The target is arsenate reductase from the Chryseobacterium group, an enzyme that reduces arsenate to arsenite; the sequence used may be one domain of it. The site combines a short stretch of strand with the helices and loops on either side, and the binder is a helical miniprotein of 94 residues.

Target sequence: MLEVIYNSNCPKSRAILEYLDEHNIKFQLIDLKTHQLSVLELKNLVKKLNIKPQYFLDRINKWKEKIGAKIEALTDDNIYEILHTTPDLIESPILIKGQVAMLGTPIDNIKFFVENT

Starting binder sequence: SEEDETEEEKEERQELYLMAFTHGQNLANVGGKIAKLYKEEGLKEEARELKEEVEEEIEELEEAAKETPSPKHFRKVIRKLKKIKKELKEIIRN

In silico complex, binder last:
């Protein structure tokens, strides 16, 4: 089953939902405004993205005053907790199918992912 | 020979290409941003580690691009990753 991580504040998220709906592609929506991802769910997501949690440090650093984060010597577990409490740091949309996930821009890459899964 | 390939073998090969594409796209998406942080903070060892990941991914994508009927998506990701690699090399040198 295709899953889509979505934040309604992001225009790119809206565009992918419109694309999937227009093409009658079945999916399950995970709306970050109504569903807080647990630390376990975030660890699984990062595993499927196949990136290191440290790669979120740029976004955390840019938001540090708004979220009260101190970025010095953050561990992986610290990063997951920050993402848990501050879902706007999670770049959306994210497409998930099986054991893989893809950060969802630009739209042509999303079409490629959907057509080949 | 591809003519002797089962449908299951074909699907497995195509799944591997999709996995390489998604990994490469994710790395290209976040890699440019984190490289910028590494430059600002002078984090050379972190830049070296990321460059090694980027180099490995470029190799995987170049092989996948030879085998896919739709190589333009792969080539776009490779170009982004090569730009990131260049930035990381400069961080390491300076």
């Amino acid at each position: 089953m295709l899953e889509v991580i979505y934040n309604s504040n992001c225009p790119k998220s809206r565009a992918i939902l419109e694309y999937l709906d227009e093409h009658n592609i079945k999916f399950q929506l995970i709306d970050l405004k109504t569903h807080q991802l647990s630390v376990l769910e975030l660890k699984n997501l990062v595993k499927k993205l196949n990136i290191k949690p440290q790669y979120f440090l740029d976004r955390i650093n840019k938001w540090k005053e708004k979220i009260g984060a101190k970025i010095e010597a953050l561990t992986d577990d610290n990063i997951y907790e920050i993402l848990h409490t501050t879902p706007d740091l999670i770049e959306s949309p994210i497409l998930i199918k099986g054991q893989v996930a893809m950060l969802g821009t630009p739209i042509d890459n999303i079409k490629f992912f959907v057509e080949n899964t | 020979s591809e003519e002797d390939e089962t449908e299951e073998e074909k699907e497995e090969r195509q799944e591997l290409y999709l996995m390489a594409f998604t990994h490469g796209q994710n790395l290209a998406n976040v890699g440019g941003k984190i490289a910028k942080l590494y430059k600002e903070e002078g984090l050379k060892e972190e830049a070296r580690e990321l460059k090694e990941e980027v180099e490995e991914e470029i190799e995987e994508l170049e092989e996948a691009a030879k085998e896919t009927p739709s190589p333009k998506h792969f080539r776009k990701v490779i170009r982004k990753l090569k730009k990131i690699k260049k930035e990381l090399k400069e961080i390491i040198r300076n």

The binder's first helix runs across the site, from target Phe112 and Phe113, over the strand from Val100 to Leu103, to Tyr55 and Leu57. Its second helix also meets target Tyr55, and its third meets Phe112. All structures and binding changes described here are computed by a model, not measured. Each variant carries two edits to the binder and is compared with the template, the best design up to that point.

The first variant changes glutamine 25 to glutamate and isoleucine 34 to arginine, both in the first helix. Gln25 lies against target Met102 and hydrogen-bonds to Asn109, while Ile34 rests on Tyr55 and Leu57. The result is a large predicted loss. Glu25 keeps the hydrogen bond but leaves Met102. Arg34 gains a salt bridge to target Asp58 and a bond to the Gln54 backbone, yet both it and binder Leu37 lose Leu57. The new polar contacts may be poor compensation for hydrophobic packing.

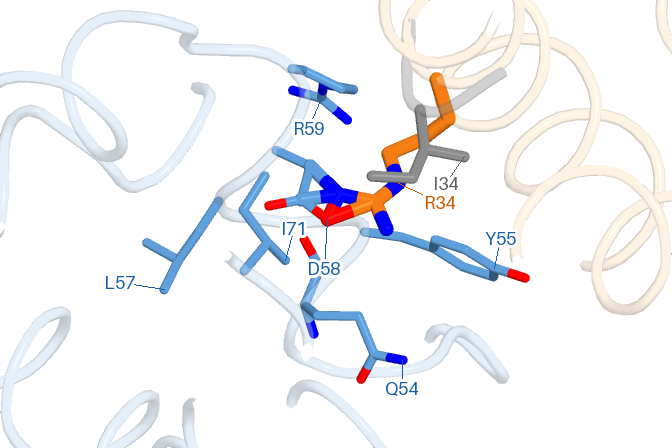
Isoleucine 34 to arginine near target Gln54, Tyr55, Leu57 and Asp58, with the old side chain gray, the new one orange and target residues blue. Only one of the repeated predictions is pictured each time, with dashes for its possible hydrogen bonds; a bond that most other predictions lack is treated as absent in the text.

The second variant combines glutamine 25 to asparagine with phenylalanine 74 to threonine. Gln25 touches target Met102 and Asn109, and Phe74, in the third helix, touches Phe112. Predicted binding is essentially unchanged. Asn25 adds a hydrogen bond to the backbone of target Leu103, while Thr74 makes no lasting contact. A benefit and a cost may cancel, or both may be small.

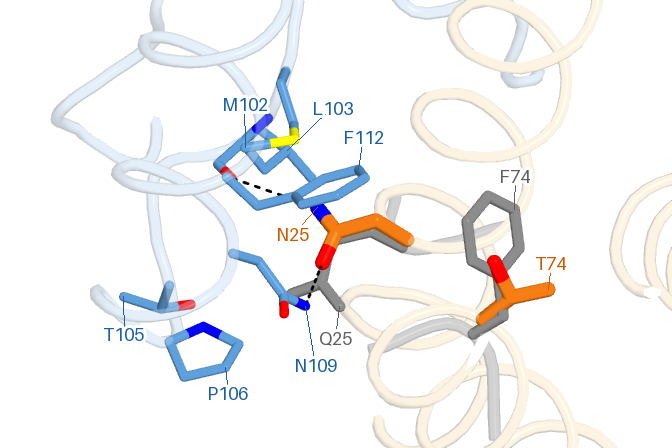
Glutamine 25 to asparagine and phenylalanine 74 to threonine, with target Met102, Leu103, Asn109 and Phe112.

Next come leucine 18 to asparagine and methionine 19 to leucine. Leu18 nestles among target Phe112, Phe113, Asn116 and Thr117, and Met19 covers Val100. A large loss is predicted, and the binder can no longer be placed reliably. A polar amide probably suits the aromatic patch poorly, although the edit at 19 may contribute.

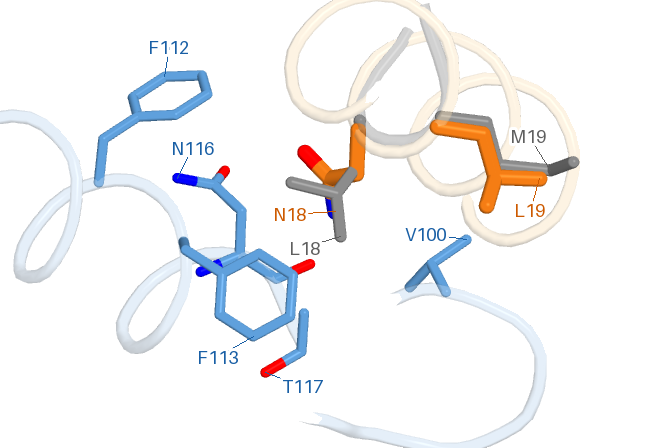
Leucine 18 to asparagine and methionine 19 to leucine, laid onto the template's pose near target Val100, Phe112 and Phe113.

The same region is altered by leucine 18 to valine and phenylalanine 21 to alanine. Leu18 sits against the target's two phenylalanines, and Phe21 spans Met102, Asn109 and Phe112. The prediction hardly moves. Val18 retains Phe112 and Asn116, Ala21 retains only Phe112, and binder Lys76 forms a salt bridge with target Asp108. Smaller nonpolar side chains appear acceptable here, perhaps helped by that bridge.

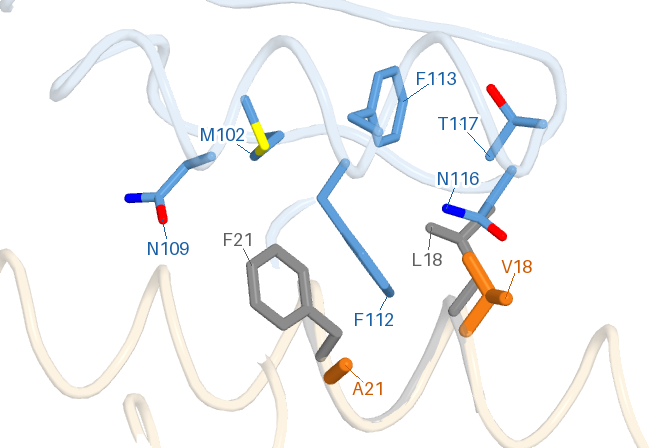
Leucine 18 to valine and phenylalanine 21 to alanine beside target Met102, Asn109, Phe112 and Phe113.

The fifth variant pairs glutamine 25 to glutamate with histidine 73 to methionine. Gln25 contacts target Met102 and Asn109, and His73, in the third helix, leans on Phe112. This brings a predicted gain, and the variant becomes the template. Glu25 keeps its predecessor's contacts and lies more closely against Asn109, while Met73 stays on Phe112. A flexible, nonpolar methionine may suit the ring better than histidine, but the two edits cannot be separated. Since Glu25 is tolerated here, Arg34 becomes the likelier cause of the first variant's loss.

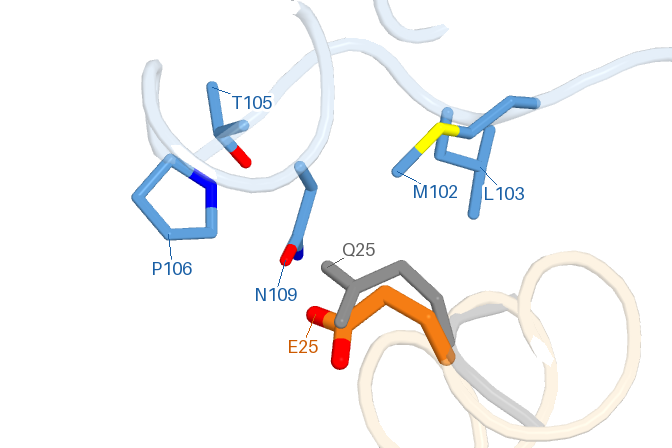
Glutamine 25 to glutamate, with target Met102, Leu103 and Asn109.

Isoleucine 34 to glutamate is then tried with glutamate 41 to isoleucine. In this template Ile34 rests on target Tyr55, and Glu41, farther along the first helix, only grazes Ile71. The predicted loss is large. Glu34 keeps Tyr55 and pairs with target Arg59, but binder Leu37 loses Leu57 and Asn61, and Ile41 remains marginal. Either charge at 34 has now accompanied disrupted packing around Leu57, which suggests a preference for a nonpolar residue.

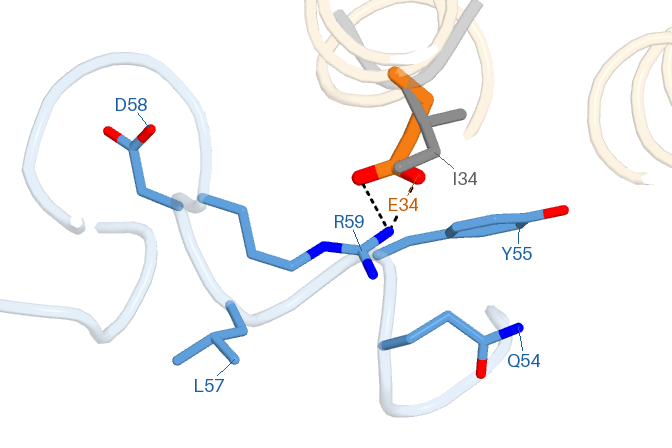
Isoleucine 34 to glutamate among target Tyr55, Leu57, Asp58 and Arg59.

The seventh variant changes glutamine 14 to glutamate and leucine 18 to methionine. Gln14, early in the first helix, has no stable partner, whereas Leu18 occupies the patch around target Phe112 and Phe113. The model predicts a large loss and finds no dependable binding arrangement. Unbranched methionine may fit the patch badly, or Glu14 may be repelled by target Glu115; neither explanation can be checked without a pose.

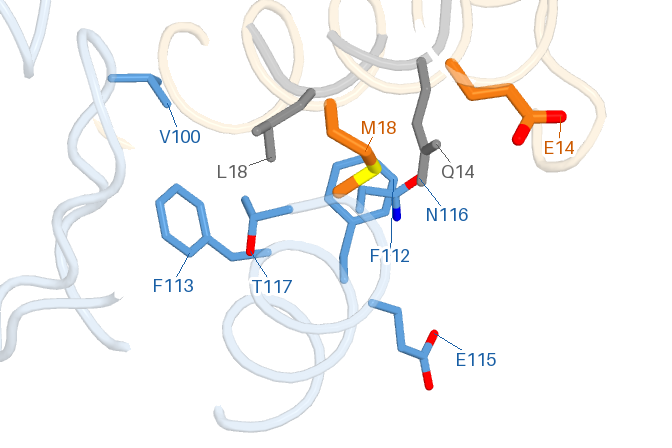
Leucine 18 to methionine and glutamine 14 to glutamate, laid onto the template's pose near target Phe112, Phe113 and Glu115.

Tyrosine 17 to lysine follows, together with glutamate 25 to alanine. Tyr17 brushes target Phe112, and Glu25 lies on Met102 and hydrogen-bonds to Asn109. Neither gain nor loss is predicted. Lys17 has no regular contact and Ala25 scarcely reaches the target, but binder Asn26 picks up Met102, Met73 picks up Asn109, and Lys76 bridges to Asp108. Other residues seem able to make up for the missing hydrogen bond.

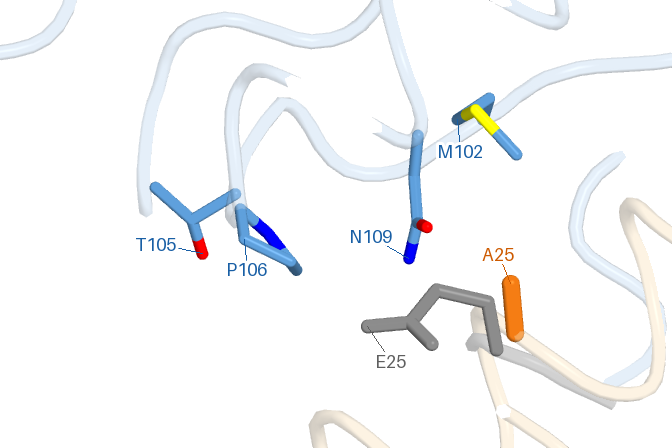
Glutamate 25 to alanine facing target Met102 and Asn109.

The ninth variant joins leucine 18 to asparagine with glutamate 41 to isoleucine. Leu18 contacts target Phe112, Phe113, Asn116 and Thr117, while Glu41 is just within reach of Ile71. The outcome is a large predicted loss, with no trustworthy pose. Both Asn18 variants behave this way, consistent with an amide being unsuitable there, though Ile41 has also appeared in an earlier loss.

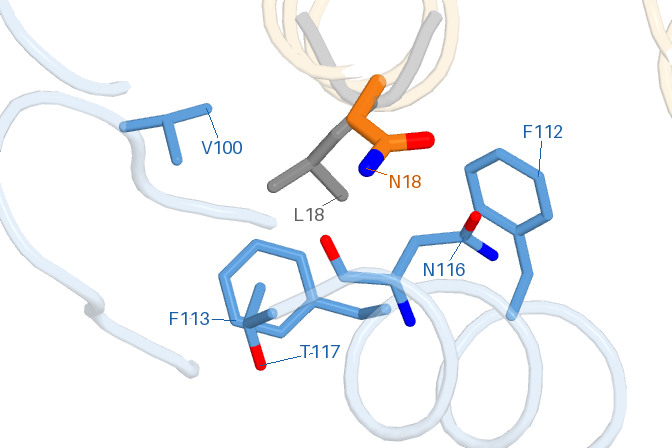
Leucine 18 to asparagine, laid onto the template's pose beside target Phe112, Phe113, Asn116 and Thr117.

At the edge of the interface, the edits are glutamate 41 to lysine and leucine 43 to isoleucine. Glu41 skims target Ile71, and Leu43, in the following loop, has no persistent contact. A loss is predicted. Neither new residue engages the target, and binder Glu53 loses a salt bridge with target Lys52. Direct contacts do not explain the result, so the effect may be indirect.

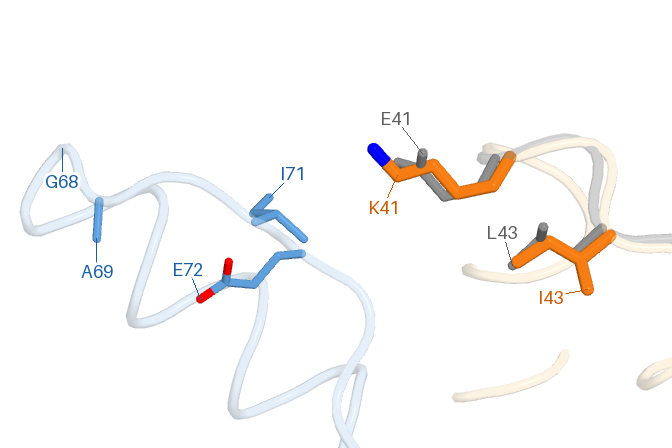
Glutamate 41 to lysine and leucine 43 to isoleucine near target Ile71 and Glu72.

The eleventh variant changes threonine 22 to alanine and glutamate 25 to asparagine, both facing the target's strand. Thr22 touches Val100 and Met102, and Glu25 touches Met102 and Asn109. The pair yields a predicted gain and is carried forward as the new template. Ala22 sits against Met102 and Phe113, while Asn25 hydrogen-bonds to both Asn109 and the Leu103 backbone. Binder Asn26, Ile34 and Ser70 also gain packing on target Met102, Leu57 and Phe112, respectively. The shorter side chains plausibly let the helix settle closer, and asparagine can donate a hydrogen bond where glutamate cannot.

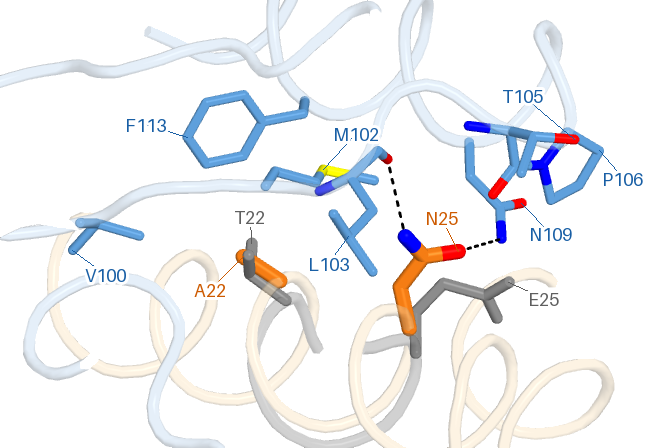
Glutamate 25 to asparagine and threonine 22 to alanine, with target Met102, Leu103, Asn109 and Phe113.

Leucine 18 to phenylalanine is next combined with methionine 19 to isoleucine. Leu18 fills the patch at target Phe112 and Phe113, and Met19 lies over Val100. Predicted binding stays level. Both replacements keep the same partners, so the patch apparently has room for a ring without rewarding it.

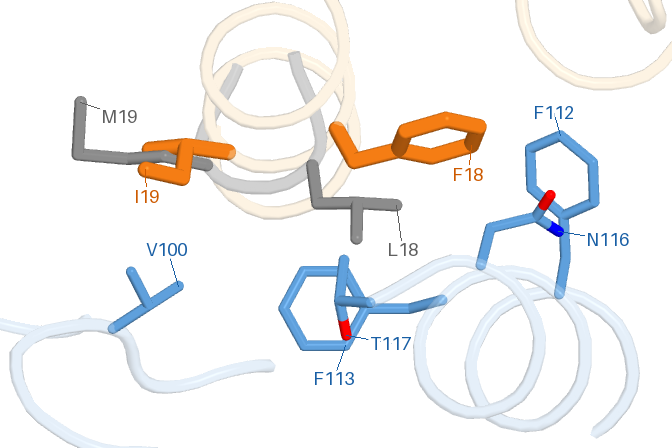
Leucine 18 to phenylalanine and methionine 19 to isoleucine against target Val100, Phe112 and Phe113.

In the third helix, phenylalanine 74 to histidine accompanies lysine 80 to arginine. Phe74 meets target Phe112, and Lys80 lightly touches Pro106. No appreciable change is predicted. His74 preserves the ring contact, and Arg80 only skirts Pro106 and Asn109. Taken with the earlier threonine, this suggests that position 74 is undemanding.

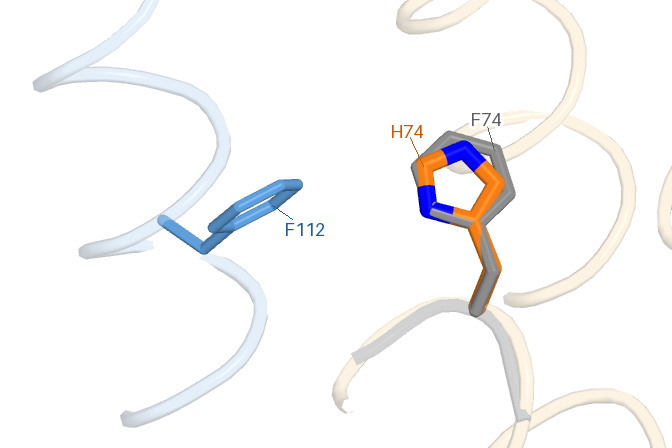
Phenylalanine 74 to histidine beside target Phe112.

The fourteenth variant carries leucine 27 to glycine and lysine 33 to leucine. In the first helix, Leu27 rests on target Tyr55, while Lys33 lies along Asp58 and forms a salt bridge with Glu91. Here the model predicts a loss. Neither replacement holds a contact, binder Ile34 and Leu37 leave target Leu57, and binder Glu53 loses its hydrogen bond to Tyr55. Leucine cannot pair with the acidic residues, and glycine removes packing and may loosen the helix; either could be responsible.

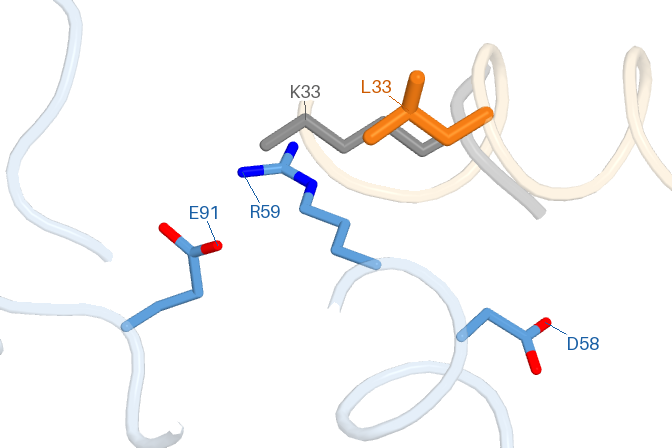
Lysine 33 to leucine, with target Asp58, Arg59 and Glu91.

Methionine 73 to isoleucine is then paired with lysine 80 to tyrosine. Met73 now extends across target Asp108, Asn109 and Phe112, and Lys80 is on the fringe at Pro106. The variant is predicted to bind about as well as the template. Ile73 keeps Asn109 and Phe112, and Tyr80 finds no partner. Nonpolar character may matter more at 73 than exact shape.

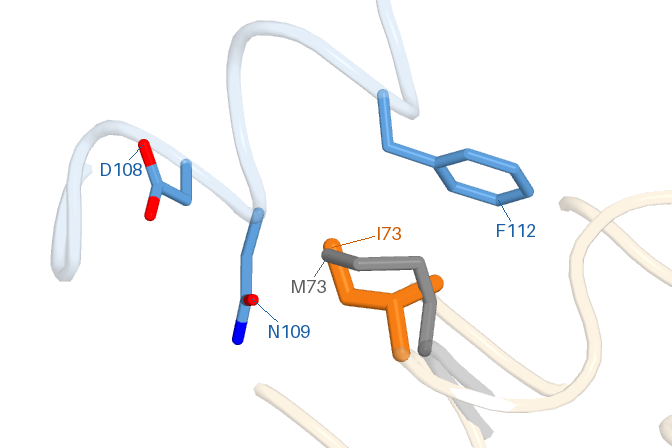
Methionine 73 to isoleucine against target Asp108, Asn109 and Phe112.

The sixteenth variant changes phenylalanine 21 to leucine and asparagine 25 to tyrosine. Phe21 covers target Met102, Asn109 and Phe112, and Asn25 bonds to Asn109 and the Leu103 backbone. A large predicted loss follows. Leu21 keeps only Phe112. Tyr25 reaches Pro106 and the Thr105 backbone but gives up the Leu103 bond, and binder Ala22 loses target Phe113. Because alanine was tolerated at both positions, the likelier problem is the bulk of tyrosine displacing the helix.

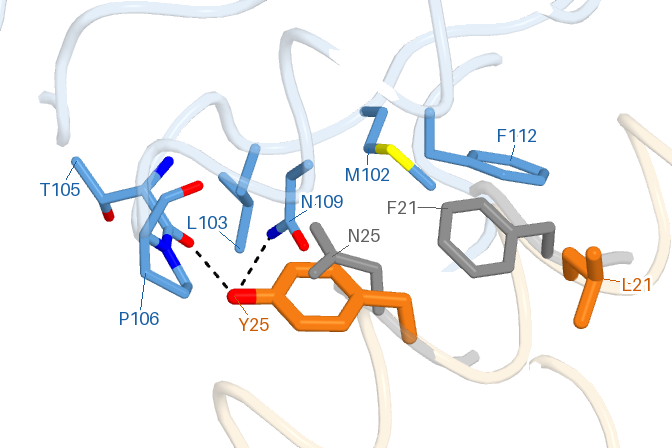
Asparagine 25 to tyrosine and phenylalanine 21 to leucine, with target Met102, Leu103, Thr105, Asn109 and Phe112.

Midway along the first helix, histidine 23 to glutamine is tried with asparagine 26 to isoleucine. His23 bonds to the backbone of target Lys48 and touches Asn50, and Asn26 hydrogen-bonds to the backbones of Leu49, Ala101 and Leu103. The prediction is a large loss, with the binder's position left uncertain. An isoleucine side chain cannot make those bonds, which makes it the stronger suspect, although it is not tested alone.

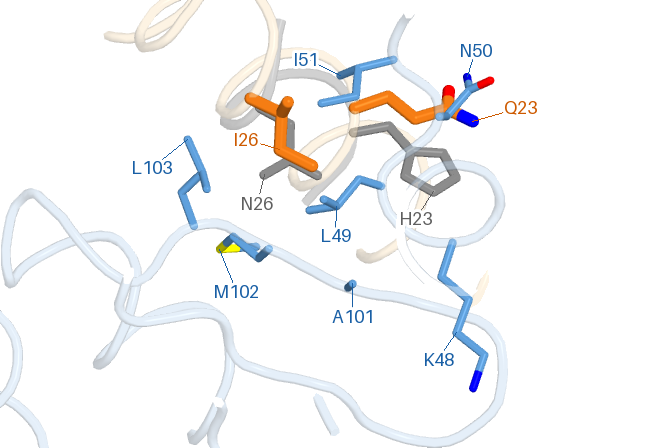
Asparagine 26 to isoleucine and histidine 23 to glutamine, with target Lys48, Leu49, Asn50, Ala101 and Leu103.

Two starting residues return with alanine 22 to threonine and methionine 73 to histidine. Ala22 contacts target Met102 and Phe113, and Met73 contacts Asp108, Asn109 and Phe112. This produces a predicted loss. Thr22 adds Val100, His73 touches only Phe112, and binder His23 shifts its hydrogen bonding from target Lys48 to Asn50. With Asn25 still present, at least one of Ala22 and Met73 evidently matters, perhaps by allowing a closer fit.

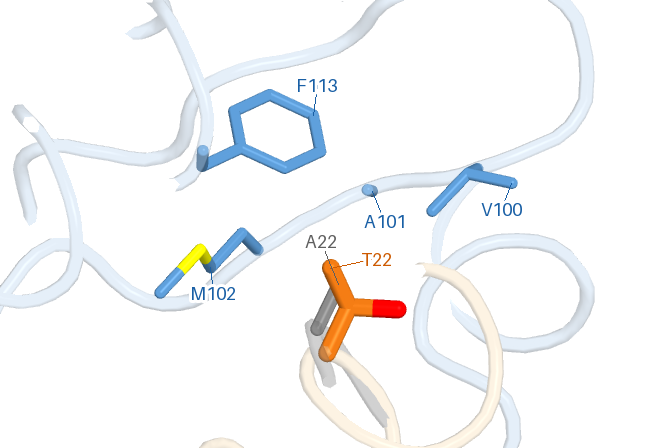
Alanine 22 to threonine over target Val100, Met102 and Phe113.

Another variant combines glutamine 14 to lysine with histidine 23 to asparagine. In this template Gln14 bonds to the backbone of target Asn116, and His23 bonds to that of Lys48 while touching Asn50. The predicted effect is neutral. Lys14 keeps its bond, and Asn23 keeps only the Asn50 contact. The Lys48 bond thus seems dispensable, which points further toward Ile26 as the cause of the earlier loss.

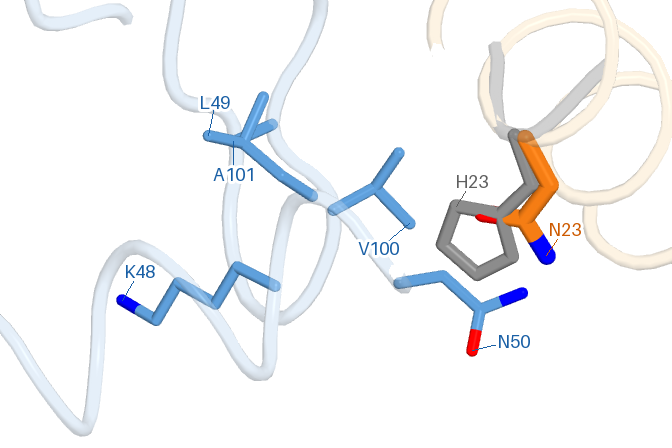
Histidine 23 to asparagine near target Lys48, Leu49 and Asn50.

The best design is the eleventh variant, which differs from the start by threonine 22 to alanine, glutamine 25 to asparagine and histidine 73 to methionine. It shows a large predicted gain over the starting binder, and its interface is modelled with confidence.

Final binder sequence: SEEDETEEEKEERQELYLMAFAHGNNLANVGGKIAKLYKEEGLKEEARELKEEVEEEIEELEEAAKETPSPKMFRKVIRKLKKIKKELKEIIRN

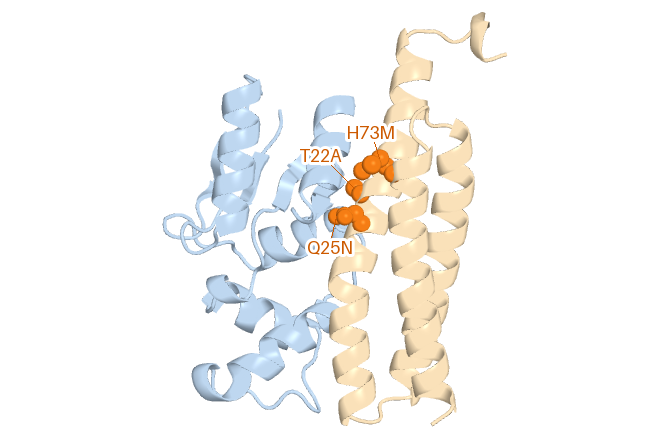
The final complex, with the target pale blue, the binder pale orange and side chains that differ from the start as orange spheres.

The predictions favor a helix lying close along the target's strand, with nonpolar packing on either side. At the center, they favor binder Asn26 bonded to the backbones of target Leu49, Ala101 and Leu103, accompanied by a small residue at 22 and asparagine at 25. Against target Phe112 and Phe113, leucine, valine or phenylalanine serves at binder position 18, and methionine or isoleucine at 73. On the other side, the preferred arrangement keeps binder Leu27, Ile34 and Leu37 over target Tyr55 and Leu57, with Lys33 paired to target Glu91. Binder positions 17, 74 and 80 appear permissive.

Since edits come in pairs, the cautions are inferences. The predictions disfavor asparagine at 18, a bulky ring at 25, a nonpolar residue at 26 and a charge at 34. Methionine at 18 with glutamate at 14 also fares poorly, as does every variant that replaces Glu41. New salt bridges or hydrogen bonds bring no predicted benefit in these variants when they come at the expense of close packing.